Nanobody design against a Rheinheimera toxin

A tyrosine on one of the target's helices is the landmark of this site, a largely helical surface of a toxin from Rheinheimera. The binder is a 113-residue nanobody. Nothing is measured in a lab: the structures are computed, and each effect is judged from the predicted interface.

Target sequence: MLTLQLSEQSKEDLTVIADFTLAEFGEYQAYIYYQQLLKMFDLLCTQPLLGKDCSDIRTGVRRIVHRSHCIYYRVKGDTLLILRILSRWQDPLAKLR

Starting nanobody: EVQLVESGGGVVQPGGSLRLSCVASRIPSDNYIIAWYRQTPGNQRDWLATIFFSGTRIYADSVKGRFTVSRDNAKNTVYLQMNSLRPEDTALYYCRDLIRSYWGQGTLVTVSS

Residues are numbered sequentially along each chain, not by an antibody scheme. Every change is in the binder, and each trial is built on and compared with the template, the best design up to that point.

Trial 1, Leu98Asp in CDR3, is predicted to strengthen binding greatly. The leucine only rests against the target's Leu38. The aspartate keeps that contact, packs against the target's Tyr34, and hydrogen bonds to both Tyr34 and its neighbour Gln35. A carboxylate can accept bonds from a phenol and an amide, so it probably satisfies polar groups that leucine cannot. Asp98 enters the template.

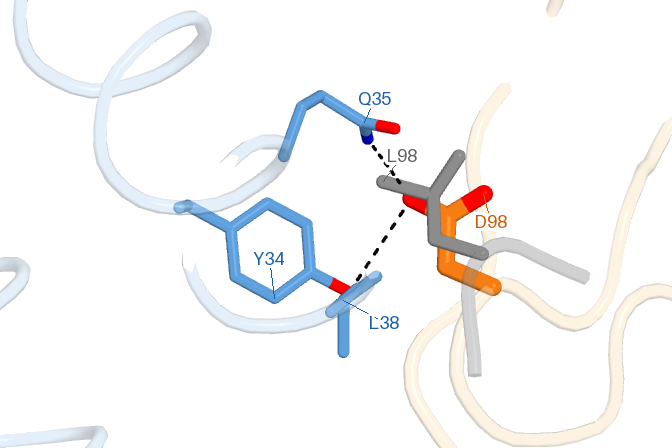
Leu98Asp beside the target's Tyr34, Gln35 and Leu38, with the old side chain in gray, the new one in orange and target residues in blue. Each close-up shows one of several predicted models, with close polar atoms joined by dashes; the description keeps to bonds found in a majority of the models.

Trial 2, Tyr32Phe in CDR1, leaves predicted binding about the same. Neither ring holds a steady contact with the target, so removing the hydroxyl apparently costs nothing in this pose. The template keeps Tyr32.

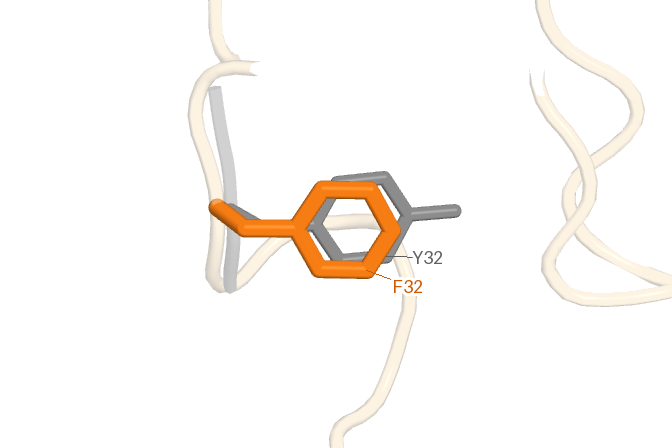
Tyr32Phe, with no target residue near enough to draw.

In trial 3, Ile99Leu in CDR3 makes no real difference to predicted binding. Both isomers pack against Leu6 on a target strand, a hydrophobic contact that seems indifferent to where the side chain branches. Ile99 stays.

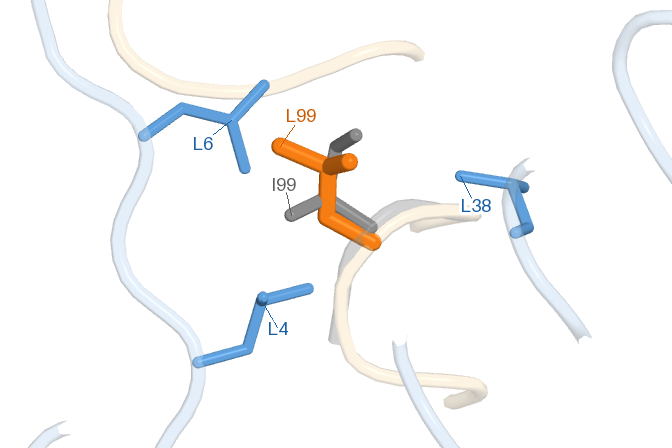
Ile99Leu with the target's Leu4, Leu6 and Leu38.

Trial 4 makes Thr56Ile in CDR2, and binding is predicted to strengthen. Threonine's hydrogen bond to the target's Asp19 gives way to packing against Thr15 and Asp19. Elsewhere, the binder's Thr50 and Ile58 settle against the target's Tyr34, with Thr50 also hydrogen bonding to it, while contacts from binder Ser54 to Thr15, Ile58 to Glu27 and Asp98 to Leu38 lapse. The gain may come from the larger nonpolar surface, the closer fit around Tyr34, or both. Ile56 is carried forward.

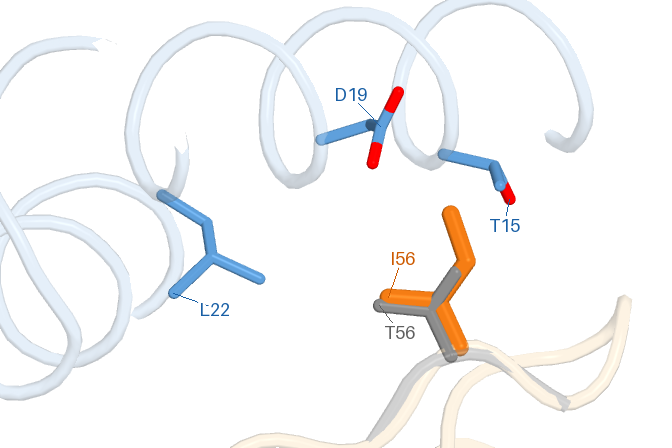
Thr56Ile with the target's Thr15, Asp19 and Leu22.

Trial 5, Ile33Ala in CDR1, is predicted to weaken binding sharply. Isoleucine packs on the target's Tyr34, whereas alanine only grazes Leu38. The binder's Thr50 and Ile58 lose their hold on Tyr34 too, and its Asp61 comes close to the like-charged Glu27 of the target. The bulk of Ile33 probably helps seat the whole group around the tyrosine, and the template retains it.

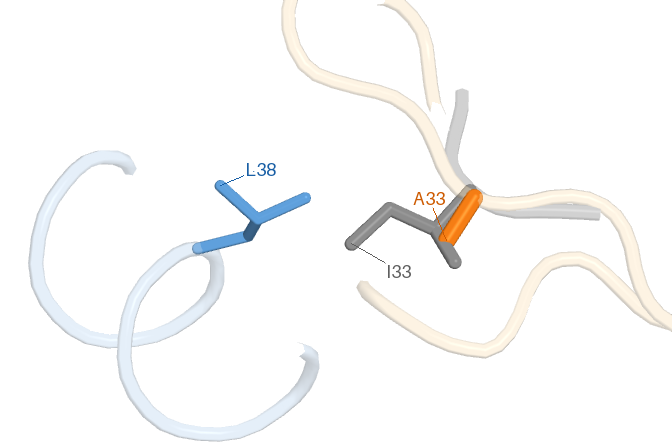
Ile33Ala near the target's Leu38, with the old binder laid onto the new pose.

For trial 6, Thr50Ile + Ile58Phe in CDR2, the prediction is much weaker binding. Ile50 packs against the target's Tyr31 and Tyr34 but cannot make threonine's hydrogen bond to Tyr34. Ile58 lies among the target's Leu22, Ala30, Tyr31 and Tyr34; the larger phenylalanine leaves Tyr34 and extends to Ala18 and Glu27. The missing hydroxyl or the oversized ring could be responsible, and neither change is kept.

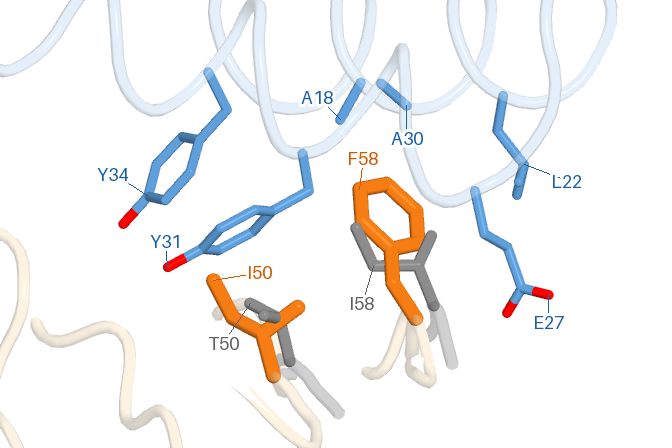
Thr50Ile + Ile58Phe with the target's Ala18, Leu22, Glu27, Ala30, Tyr31 and Tyr34.

Trial 7, Phe53Met + Tyr59Glu in CDR2, is predicted to weaken binding severely. In the template, Phe53 leans on the target's Lys11, and the backbone of Tyr59 hydrogen bonds to the target's Glu27. The variant cannot be placed on the target with confidence, so its contacts are unknown. Repulsion between the glutamates or the loss of either ring might contribute. The template stands.

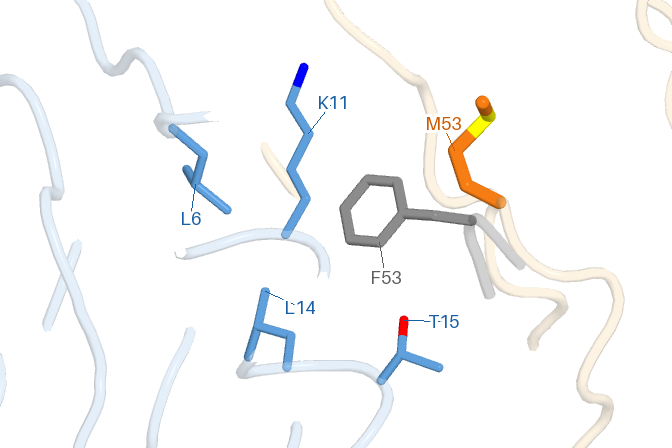
Phe53Met with the target's Leu6, Lys11, Leu14 and Thr15.

Trial 8 combines Tyr32Phe + Ile58Leu and is predicted to strengthen binding. Where Tyr32 has no steady partner, Phe32 packs against the target's Lys11 and Leu14. Leu58 touches the same target residues as isoleucine. The binder's Asp30 also forms a salt bridge with Lys11 and its Ile99 regains Leu6, while its Phe53 leaves Lys11. Tyr32Phe alone is neutral on the earlier template of trial 2, so the benefit may lie in Leu58, in the pairing, or in a context that now includes Ile56. Both changes join the template.

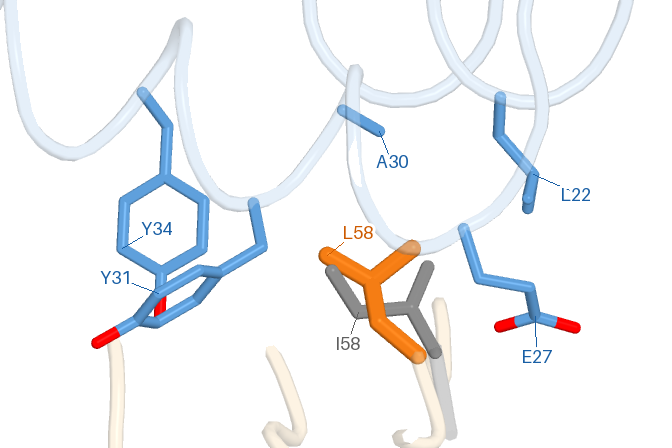
Ile58Leu with the target's Leu22, Glu27, Ala30, Tyr31 and Tyr34.

With Leu58Ala in trial 9, predicted binding falls steeply. Alanine gives up the packing against the target's Leu22, Ala30, Tyr31 and Tyr34 and reaches only Glu27. In CDR1, the binder's Asp30 and Phe32 lose their contacts as well. A methyl group is probably too small to fill this hydrophobic patch, and Leu58 remains.

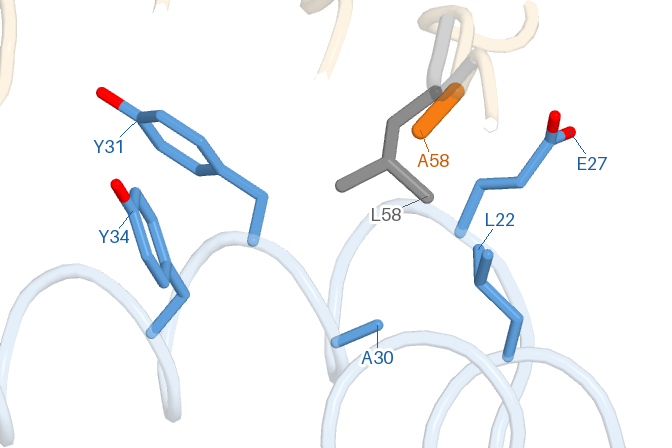
Leu58Ala with the target's Leu22, Glu27, Ala30, Tyr31 and Tyr34.

Trial 10, Phe52Tyr + Arg96Gln in CDR2 and CDR3, is predicted to weaken binding greatly. Tyr52 packs against the target's Ala18 and Tyr34 just as phenylalanine does, and Gln96 loses arginine's faint touch on the target's Gln35. The binder's Thr50, however, comes away from Tyr34, and its Phe32 from Leu14. The added hydroxyl may fit poorly in a nonpolar spot, but the arginine may matter too. Both changes are dropped.

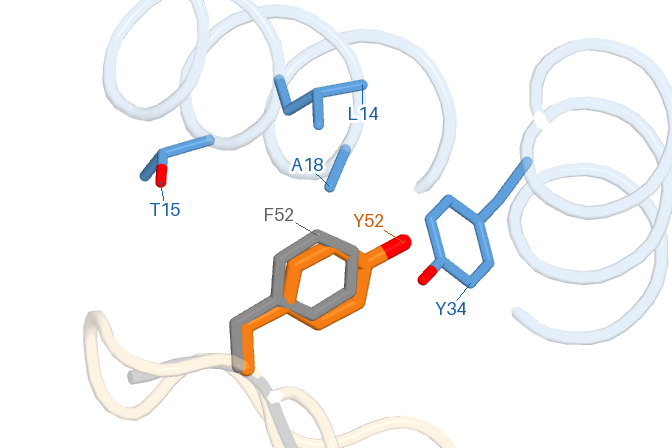
Phe52Tyr with the target's Leu14, Thr15, Ala18 and Tyr34.

Trial 11, Arg100Leu in CDR3, has no clear effect on predicted binding. Arginine just brushes the target's Leu4 and leucine finds no steady partner, which suggests a position on the fringe of the interface. The template keeps Arg100.

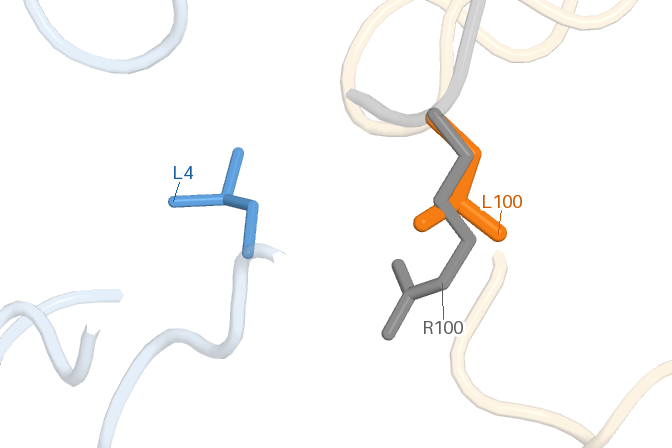
Arg100Leu near the target's Leu4.

In trial 12, Phe32Trp + Tyr59Arg is predicted to make binding far weaker. Tryptophan fails to keep phenylalanine's packing on the target's Lys11 and Leu14, perhaps because it is too large. Arg59 preserves the backbone bond to the target's Glu27, but the binder's Thr50 and Leu58 slip off Tyr34. The loss cannot be assigned to either change, and the template is unaltered.

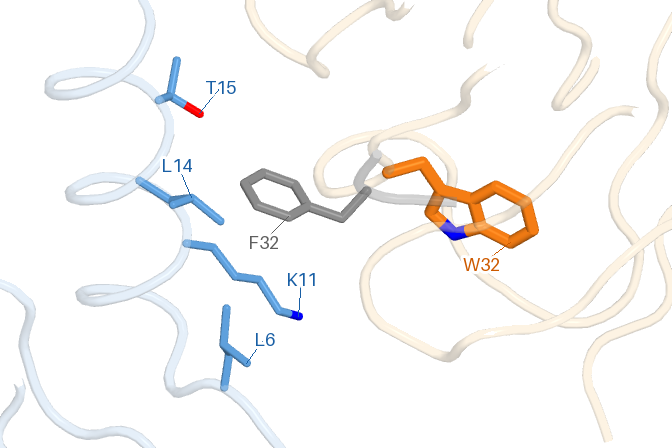
Phe32Trp with the target's Leu6, Lys11, Leu14 and Thr15.

Trial 13, Tyr59Lys alone, is predicted to weaken binding heavily. The backbone bond to the target's Glu27 survives, and the new positive charge forms no salt bridge with it. Farther off, the binder's Asp30 and Phe32 let go of the target's Lys11, and Phe32 of Leu14. Local contacts do not explain the result. Since every variant with a charge at 59 fares badly, the tyrosine ring may support the binder's own shape. Tyr59 stays.

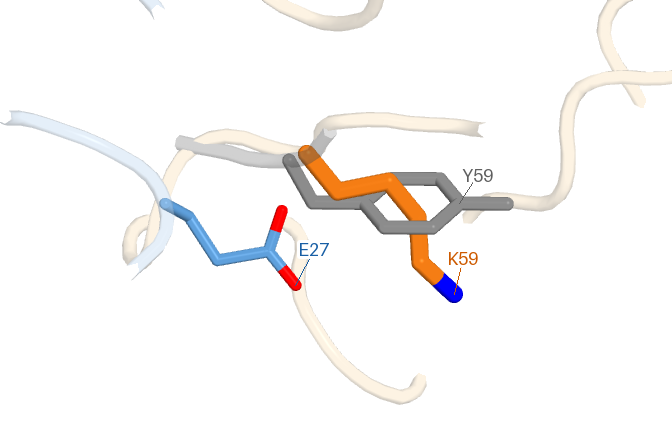
Tyr59Lys beside the target's Glu27.

Trial 14, Arg96Met, is predicted to weaken binding. Only a glancing contact with the target's Gln35 disappears locally, though the binder's Asp30 and Phe32 again lose their partners, with its Asn31 and Phe53 taking over at the target's Lys11. The direct contact seems too minor to account for the loss. Arginine may instead help position the loops, which would also fit trial 10. It is retained.

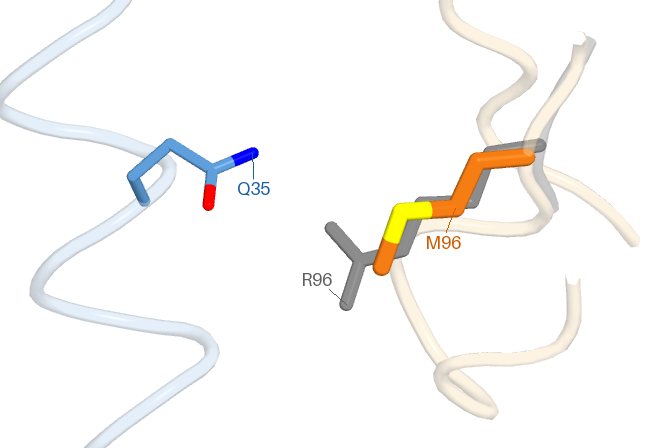
Arg96Met near the target's Gln35.

Trial 15 makes Phe32Val + Asp98Arg, and a large loss of binding is predicted. Valine does not reach the target's Lys11 or Leu14. Arginine packs on the target's Leu38 but, like the original leucine, lacks aspartate's hydrogen bonds to Tyr34 and Gln35. The binder's Trp47 also parts from the target's Tyr28. Trial 1 makes the lost bonds a likely cause, although the valine may share in it. Neither change is adopted.

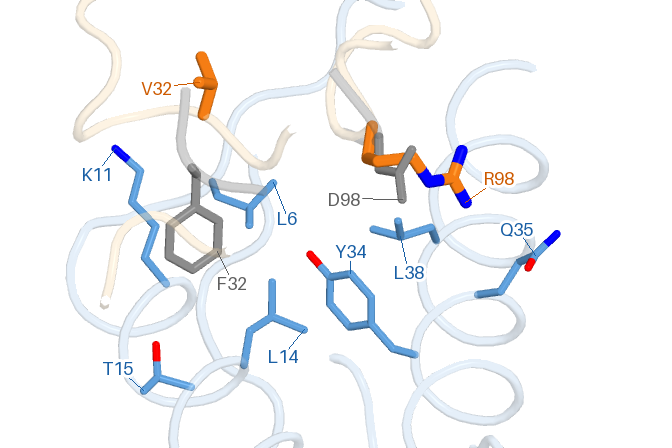
Phe32Val + Asp98Arg with the target's Leu6, Lys11, Leu14, Thr15, Tyr34, Gln35 and Leu38.

Trial 16, Ser101Ala in CDR3, leaves predicted binding essentially unchanged. Serine only skims the target's Asp42 and alanine has no lasting contact, so the hydroxyl appears to add little. The template keeps Ser101.

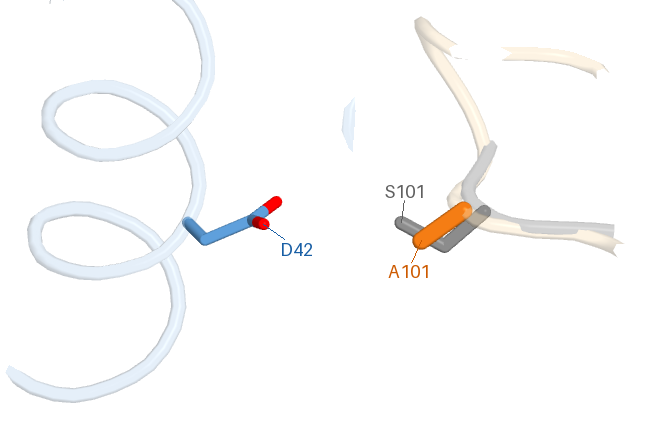
Ser101Ala near the target's Asp42.

The best design overall is the one from trial 8, carrying Tyr32Phe + Thr56Ile + Ile58Leu + Leu98Asp. Its interface is modelled with confidence, and it is predicted to bind far more strongly than the starting nanobody.

Final nanobody: EVQLVESGGGVVQPGGSLRLSCVASRIPSDNFIIAWYRQTPGNQRDWLATIFFSGIRLYADSVKGRFTVSRDNAKNTVYLQMNSLRPEDTALYYCRDDIRSYWGQGTLVTVSS

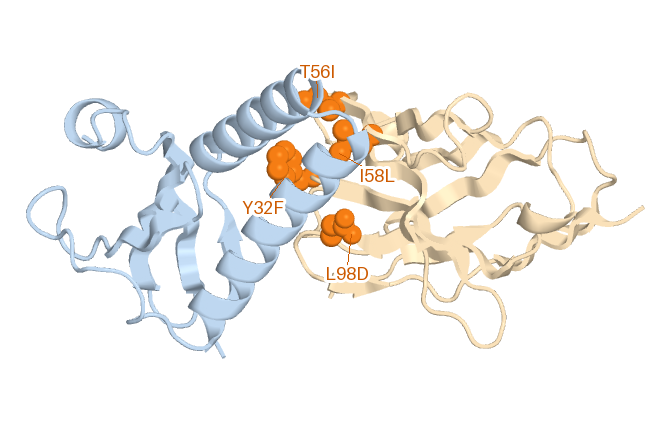
The whole final complex, with the target in pale blue, the binder in pale orange and the side chains that differ from the start as orange spheres.

The predictions favor a binder that surrounds the target's Tyr34 with both packing and hydrogen bonds. On the polar side, that means a short acidic side chain at binder position 98, bonding to Tyr34 and Gln35, with the Thr50 hydroxyl alongside. On the nonpolar side, it means Ile33, Phe52 and a medium-sized aliphatic residue at 58, with Ile56 covering the target's Thr15 and Asp19.

Around this core, the favored design sets Asp30 and Phe32 against the target's Lys11, and Ile99 against Leu6 and Leu38; leucine also serves at 99. Its framework residues Tyr37 and Trp47 meet the target's Tyr31, while Lys64 and the Tyr59 backbone engage Glu27. Binder positions 100 and 101 tolerate the changes tried.

The predictions argue against shrinking binder residues 33 or 58 to alanine, putting a charge in place of Tyr59, or replacing Arg96 despite its minimal contact. Ile50, Tyr52, Met53, Phe58, Arg98 and tryptophan or valine at 32 appear only in unfavorable pairs, so they call for caution, although their individual effects are unknown.